# A helical minibinder and its variants against an MftR C-terminal domain protein

The starting design was a 64-residue minibinder whose two helices lay against a largely helical surface of an MftR C-terminal domain-containing protein from Pseudonocardiaceae.

Target sequence, possibly a single domain: MTRVPRLSRGRHPTPGHGQCLLELVSTLAGEVWSDRPAAVHPVLASIARSVNDECTDDGRQLLLPFAAGLLHTTRAPVVDLVLHCTSLAGIKPLRGRLIAPTVVAHATRIVALRAGDRRDDVLHHLLADCLALCHDPTTNWWTNGTSDDQTQGVPRAGREGDRATGHADGGGTAGDPGRRQTAVRHDAHPR

Starting binder: SKKFTDEALKYFKAIFEEYQQMLKDFEKSKDQKYKKNLDVYKKKGKSLQEFIKRVEAQIKRRKQ

In silico complex, binder last:
Amino acid sequence: MTRVPRLSRGRHPTPGHGQCLLELVSTLAGEVWSDRPAAVHPVLASIARSVNDECTDDGRQLLLPFAAGLLHTTRAPVVDLVLHCTSLAGIKPLRGRLIAPTVVAHATRIVALRAGDRRDDVLHHLLADCLALCHDPTTNWWTNGTSDDQTQGVPRAGREGDRATGHADGGGTAGDPGRRQTAVRHDAHPR
Amino acid sequence: SKKFTDEALKYFKAIFEEYQQMLKDFEKSKDQKYKKNLDVYKKKGKSLQEFIKRVEAQIKRRKQ
């Protein structure tokens, strides 16, 4: 069996130093090693990096299957992502001199701070919701080709390919790995 | 779409197996975290499994 390296906080120069969720995605996409893979929209990648970095070490490992959902998200409903993150953070979706990737990273950190001991559960939900927004055919139709990410969508007769994704969620039953594994290598620092 | 390699498929399967083992171990513990997010973890596991099936089909088609 191939062992999957544990996910670590931060950015890592090479796989030998560890990997974050986005660096794993770059490997799965067949791209050069990066925490900013081209396969992932910059706003969604910013959310995912912040979730990776703010989870506890044990909670971060539950993000491993989220890597598949991050692939092929080069278009994203940026307005919905910003509103979701800023609503959860309890801040206004300010757009003054801040661009959307910075706003969602800031909001996600606030969500983590407010959640305290519950941060893993809350951050996992936040990222799952953002992925659902990116893969929801209703949401994706209004970012598809006629408007930018910041405008309301225009209804489309479906995206038939989208229906091949996004159904079915699995029933796993959880067990506790019992640990906080410590194989921390890491380079925490800042992004 | 992107063309996935056999190496990528192997890695996706390893991720799925590790994840399923983690969830099994969490179920046996006294940690209450699983009850609050159980649906999220189950959904992500199944989504990954379905993704793996699509990757397998893509690779099989290319080898035909």

Nothing was measured in a lab: every structure and outcome came from a computational model.

On the binder's first helix, Tyr11, Phe12 and Ile15 gathered around target Leu28, while Tyr19 and Phe26 rested on target Leu62. The second helix set Tyr41 against target Leu62 and His124, Leu48 against target Pro65, and Phe51 against target Ala68 and Leu71. Binder Lys2 and Lys33 formed salt bridges with target Glu31 and Asp120, respectively. Each step modified the current lead, the best design up to that point.

## Step 1: isoleucine 15 to leucine

Changing isoleucine 15 to leucine ranked lower than the start and was dropped. Leucine kept target Val4, Leu24 and Leu64 but lost Leu28. The binder shifted, and its Lys33 lost the salt bridge to target Asp120. The two side chains are the same size, so branching probably mattered here.

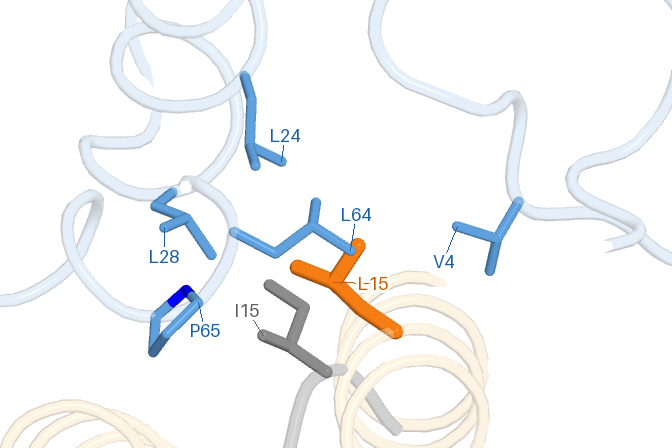
Isoleucine 15 (gray) to leucine (orange), with target Val4, Leu24, Leu28 and Leu64 in blue. In every panel, a dashed line is a polar contact in that particular model; the text goes by what most predictions agree on, which may be fewer bonds.

## Step 2: phenylalanine 12 to isoleucine, lysine 46 to serine

Together, phenylalanine 12 to isoleucine and lysine 46 to serine were predicted to diminish binding, and neither was kept. Phe12 had lain against target Leu28 and Leu71, whereas Lys46 had no consistent partner. The variant could not be placed reliably. Lost aromatic packing was a plausible cause, but the substitutions were not separated.

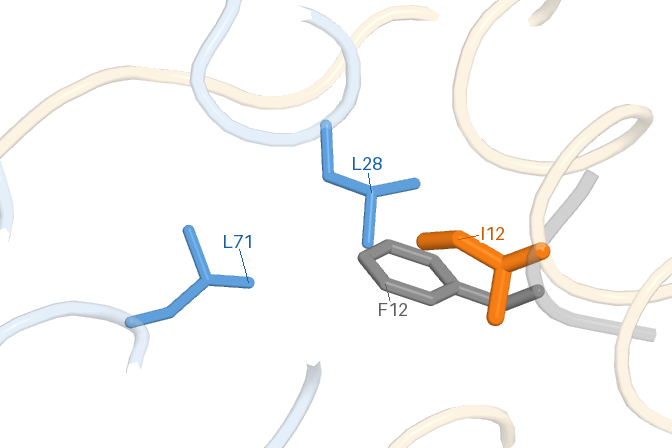
Phenylalanine 12 to isoleucine, with target Leu28 and Leu71.

## Step 3: leucine 23 to isoleucine

Leucine 23 to isoleucine ranked far lower, leaving the start as the current lead. Leu23 had only grazed target Leu62, and the variant's placement was uncertain, so contacts did not explain the drop. Isoleucine branches close to the backbone and may have disturbed the first helix or its packing against the second.

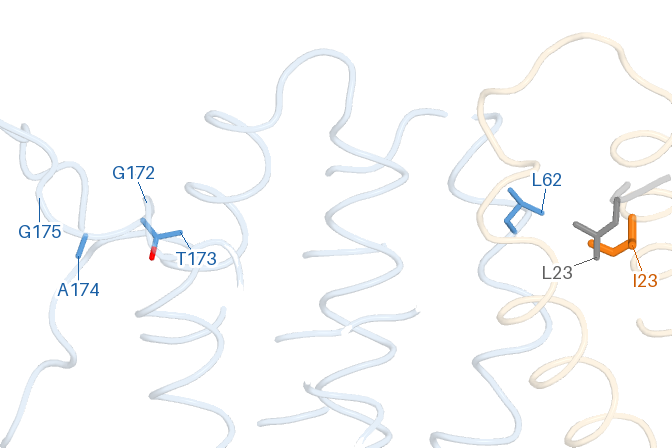
Leucine 23 to isoleucine, with target Leu62 and Gly172 through Gly175.

## Step 4: glutamate 27 to arginine

Glutamate 27 to arginine left the ranking about the same and was not adopted. Neither side chain engaged the target steadily from this first-helix position, which may be why reversing the charge was tolerated despite a shift in the binder's placement.

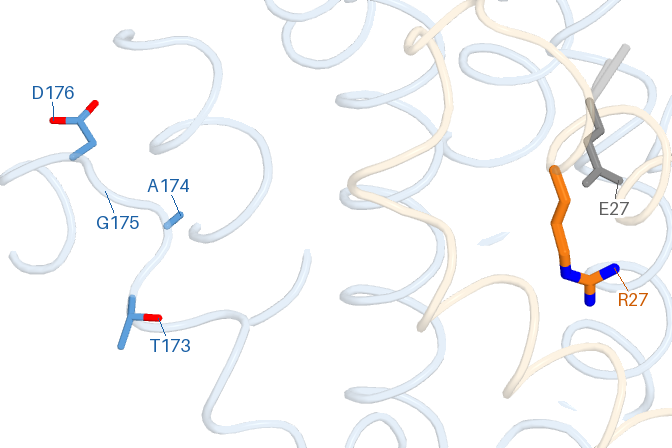
Glutamate 27 to arginine, with target Thr173 through Asp176.

## Step 5: tyrosine 11 to threonine

With tyrosine 11 changed to threonine, the binder was predicted to bind far more tightly and became the current lead. Tyrosine had spread across target Thr2, Val4, Pro5, Leu24 and Leu28; threonine touched only Pro5 and Leu28. The binder resettled, bringing its Lys10, Phe12 and Ala14 against target Thr2, Ala68 and Val4, respectively, while its Ile15 and Met22 left target Leu24 and Gln61. The bulky ring may have kept the first helix from seating well, despite its wider reach.

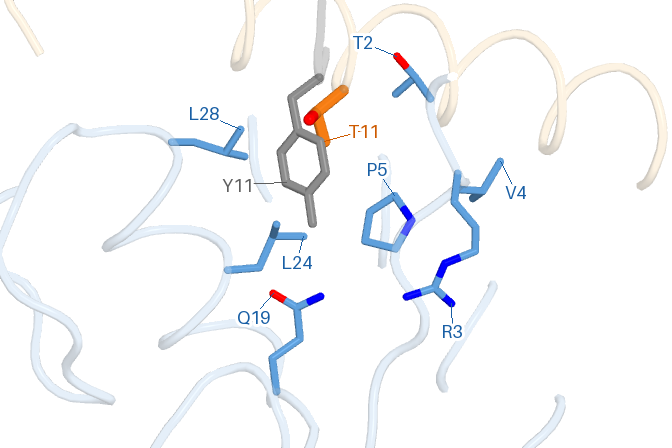
Tyrosine 11 to threonine, with target Thr2, Val4, Pro5, Leu24 and Leu28.

## Step 6: valine 40 to phenylalanine

Valine 40 to phenylalanine ranked higher and was carried forward with Thr11. From the second helix, valine had reached only target His125, while phenylalanine also met Phe66, His124 and Ala128. The larger ring probably filled space against this partly aromatic patch. As the binder moved, its Met22 regained target Gln61 and its Thr11 left target Pro5.

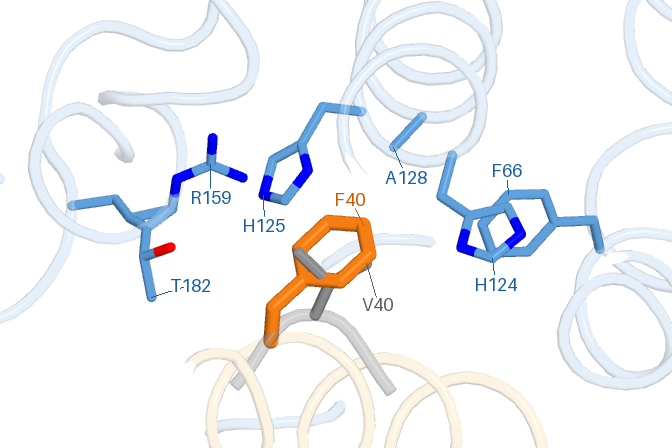
Valine 40 to phenylalanine, with the earlier binder overlaid on the new pose beside target Phe66, His124, His125 and Ala128.

## Step 7: serine 47 to valine

Predicted binding hardly changed with serine 47 to valine, so the current lead stood. Serine, on the second helix, had touched target Trp142 and hydrogen-bonded to its backbone. Valine gave up that bond but lay against target Trp141 and Trp142, perhaps an even trade.

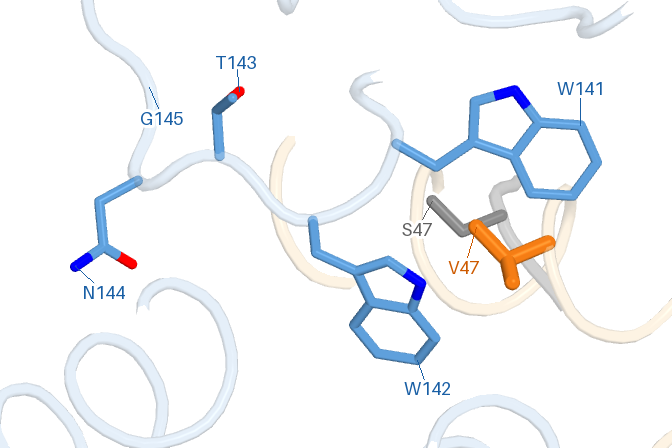
Serine 47 to valine, with target Trp141, Trp142 and Thr143.

## Step 8: lysine 2 to isoleucine, phenylalanine 26 to isoleucine

Lysine 2 to isoleucine and phenylalanine 26 to isoleucine made the design more likely to bind, by the model, and both joined the current lead. In the binder's opening loop, Lys2 had by then rested on target His72; isoleucine added target Ala29 and Leu71, nonpolar neighbors suited to an uncharged side chain. Position 26 kept its contact with target Leu62. Elsewhere, binder Phe4, Met22 and Phe51 picked up target Trp141, Leu62 and Leu71, respectively. Neither substitution was tested alone, so the gain belonged to the pair.

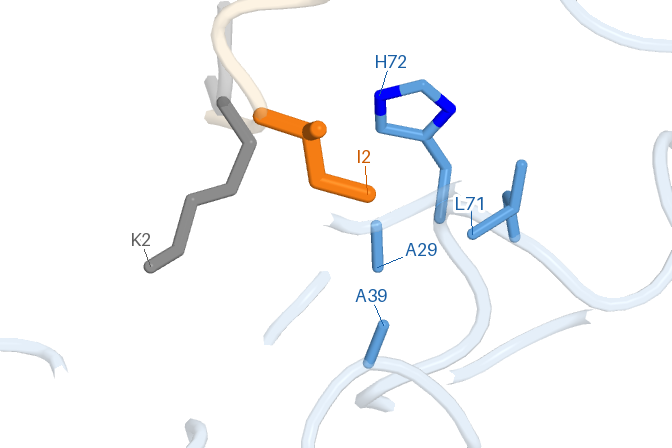
Lysine 2 to isoleucine, with target Ala29, Ala39, Leu71 and His72.

## Step 9: lysine 43 to aspartate, lysine 44 to isoleucine

Lysine 43 to aspartate with lysine 44 to isoleucine ranked about level with the current lead and was set aside. Lys43 had merely brushed target Gly145, and aspartate found no lasting partner. Ile44 covered target Pro65 and Phe66 as lysine had, suggesting that this contact relied on the hydrocarbon chain more than the charge.

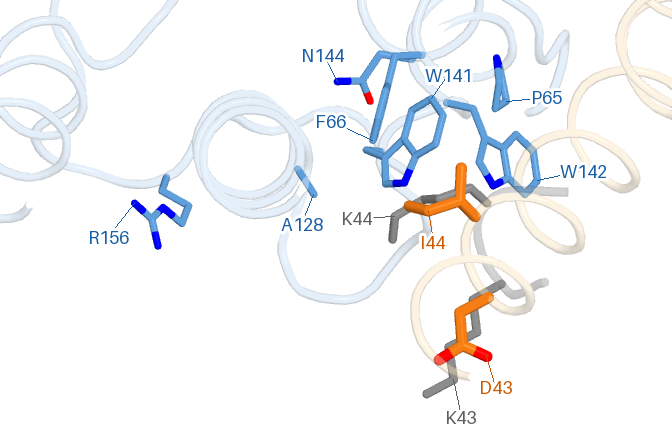
Lysine 44 to isoleucine and lysine 43 to aspartate, with target Pro65, Phe66, Ala128 and Trp142.

## Step 10: serine 47 to phenylalanine

Serine 47 to phenylalanine made little difference to the ranking and was not retained. Serine had touched target Trp142 and, in this lead, hydrogen-bonded to the backbone of target Thr143. The ring instead spanned target Ala68, Gly69, Trp141 and Trp142, but binder Phe4 lost target Trp141 and binder Arg54 lost target Asn140. Gains and losses may have cancelled.

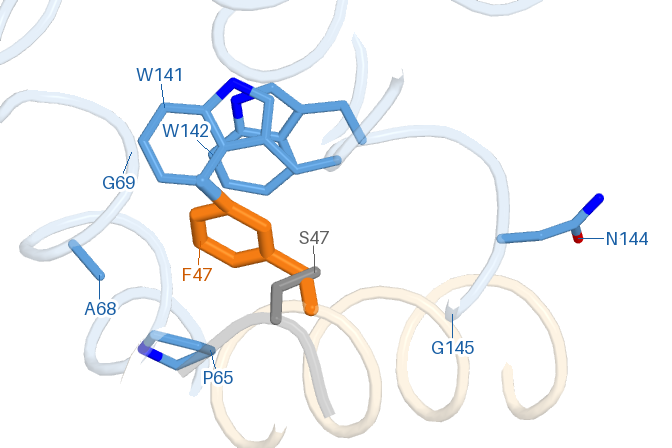
Serine 47 to phenylalanine, with target Ala68, Gly69, Trp141 and Trp142.

## Step 11: lysine 10 to asparagine, arginine 54 to lysine

After lysine 10 to asparagine and arginine 54 to lysine, predicted binding was much the same, and the current lead stayed. Position 10 had no stable contact in either form. Arg54 had leaned on target Asn140 and Trp141, hydrogen-bonding to the former's backbone. Lysine bonded to the backbone of target Trp141 and touched Trp142, apparently a comparable hold on the same loop.

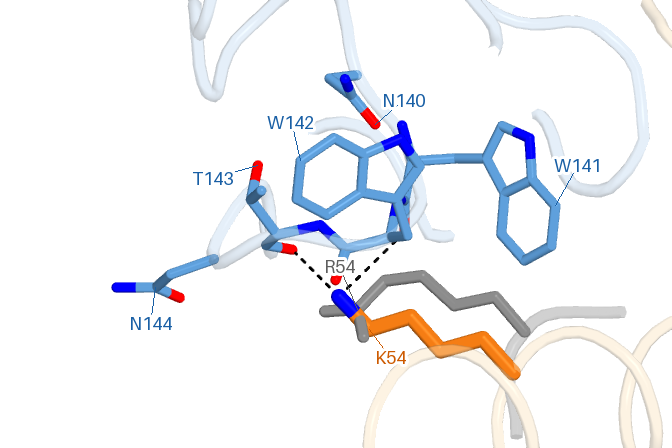
Arginine 54 to lysine, with target Asn140, Trp141 and Trp142.

## Step 12: phenylalanine 12 to leucine

The model rated phenylalanine 12 to leucine about as likely to bind as the current lead, which kept Phe12. Leucine held target Leu28 but lost Ala68 and Leu71. In this background, at least, the aromatic ring seemed dispensable.

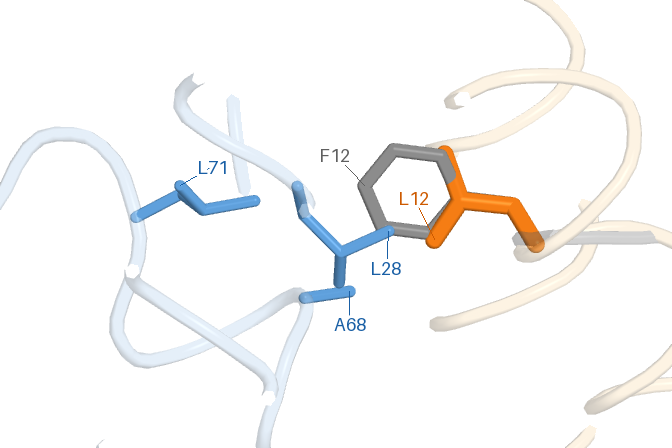
Phenylalanine 12 to leucine, with target Leu28, Ala68 and Leu71.

## Step 13: lysine 44 to asparagine, glutamate 50 to asparagine

Combining lysine 44 to asparagine with glutamate 50 to asparagine scarcely moved the ranking, and neither went forward. The shorter Asn44 retained target Phe66 but not Pro65. Glu50 had sat near the similarly charged target Asp148, whereas Asn50 just grazed target Asn140. Relief of repulsion may have offset lost packing, or neither mattered much.

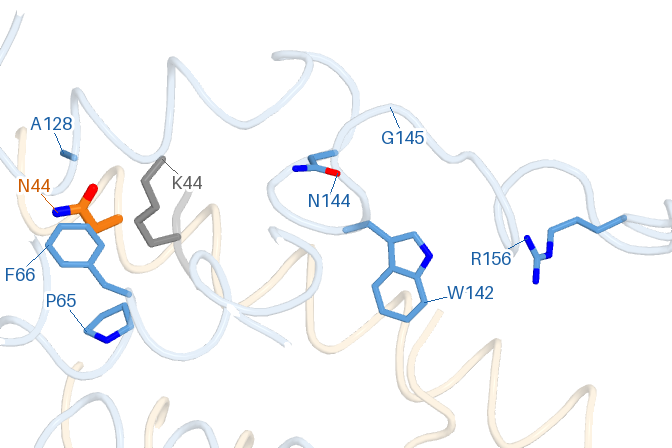
Lysine 44 to asparagine, with target Pro65, Phe66 and Ala128.

## Step 14: glutamate 50 to tyrosine

Glutamate 50 to tyrosine was predicted to bind about equally well and did not replace the current lead. Tyrosine removed the negative charge near target Asp148 and settled against target Trp141. Meanwhile the binder shifted, its Phe4 leaving target Trp141 and its Arg54 leaving target Asn140, which possibly erased any benefit.

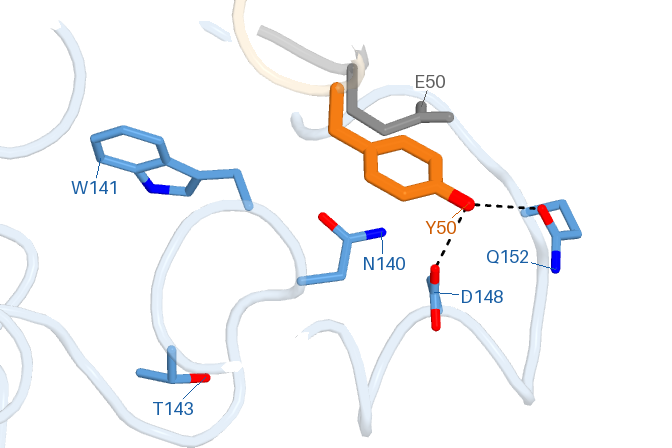
Glutamate 50 to tyrosine, with target Asn140, Trp141 and Asp148.

## Step 15: glutamate 50 to asparagine

Alone, glutamate 50 to asparagine ranked alongside the current lead and was not kept. The neutral side chain only skimmed target Thr143, Thr146, Ser147 and Asp148. Any repulsion between binder Glu50 and target Asp148 therefore appeared to cost little.

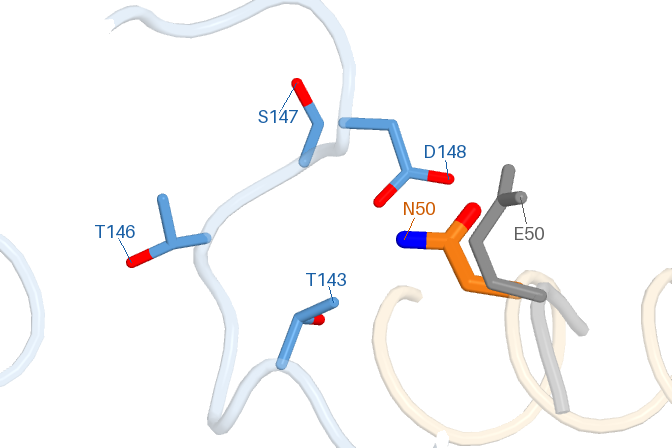
Glutamate 50 to asparagine, with target Thr143, Thr146, Ser147 and Asp148.

## The resulting design

The best design came from step 8 and ranked far higher than the start, with a confidently predicted interface. It carried lysine 2 to isoleucine, tyrosine 11 to threonine, phenylalanine 26 to isoleucine and valine 40 to phenylalanine.

Final binder: SIKFTDEALKTFKAIFEEYQQMLKDIEKSKDQKYKKNLDFYKKKGKSLQEFIKRVEAQIKRRKQ

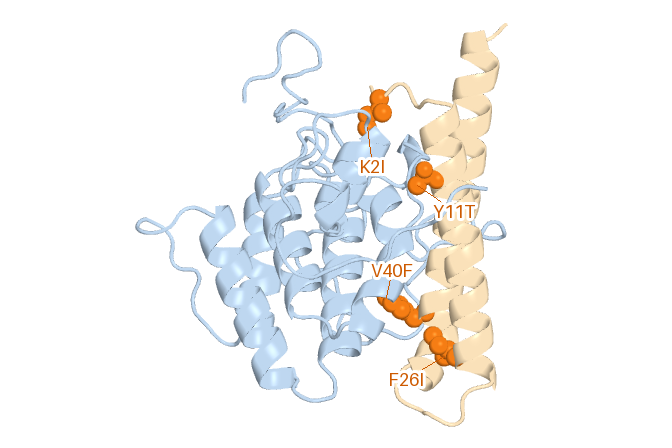
The final complex, with the target pale blue, the binder pale orange and side chains that differ from the start as orange spheres.

## What the predictions favored

The predictions favored well-fitted nonpolar packing across target Leu28, Leu62, Leu64, Pro65, Ala68 and Leu71. On the binder, that meant small threonine at 11, phenylalanine or leucine at 12, isoleucine at 15, and isoleucines at 2 and 26, supported only as a pair. Position 40 did better with an aromatic ring against target His124, His125 and Ala128.

Binder Phe4, Tyr19, Met22, Tyr34, Tyr41, Leu48 and Phe51 supplied further packing, while binder Lys33, Tyr34 and Asn37 made polar contacts around target Asp120 and Asp121. None of these was varied, so their value was inferred from structure alone.

Substitutions at binder positions 10, 27, 43, 44, 47, 50 and 54 brought no clear gain, even when they added contacts. The choices to avoid, by the model, were bulky tyrosine at 11, leucine at 15, isoleucine at 12 combined with serine at 46, and the seemingly conservative isoleucine at 23.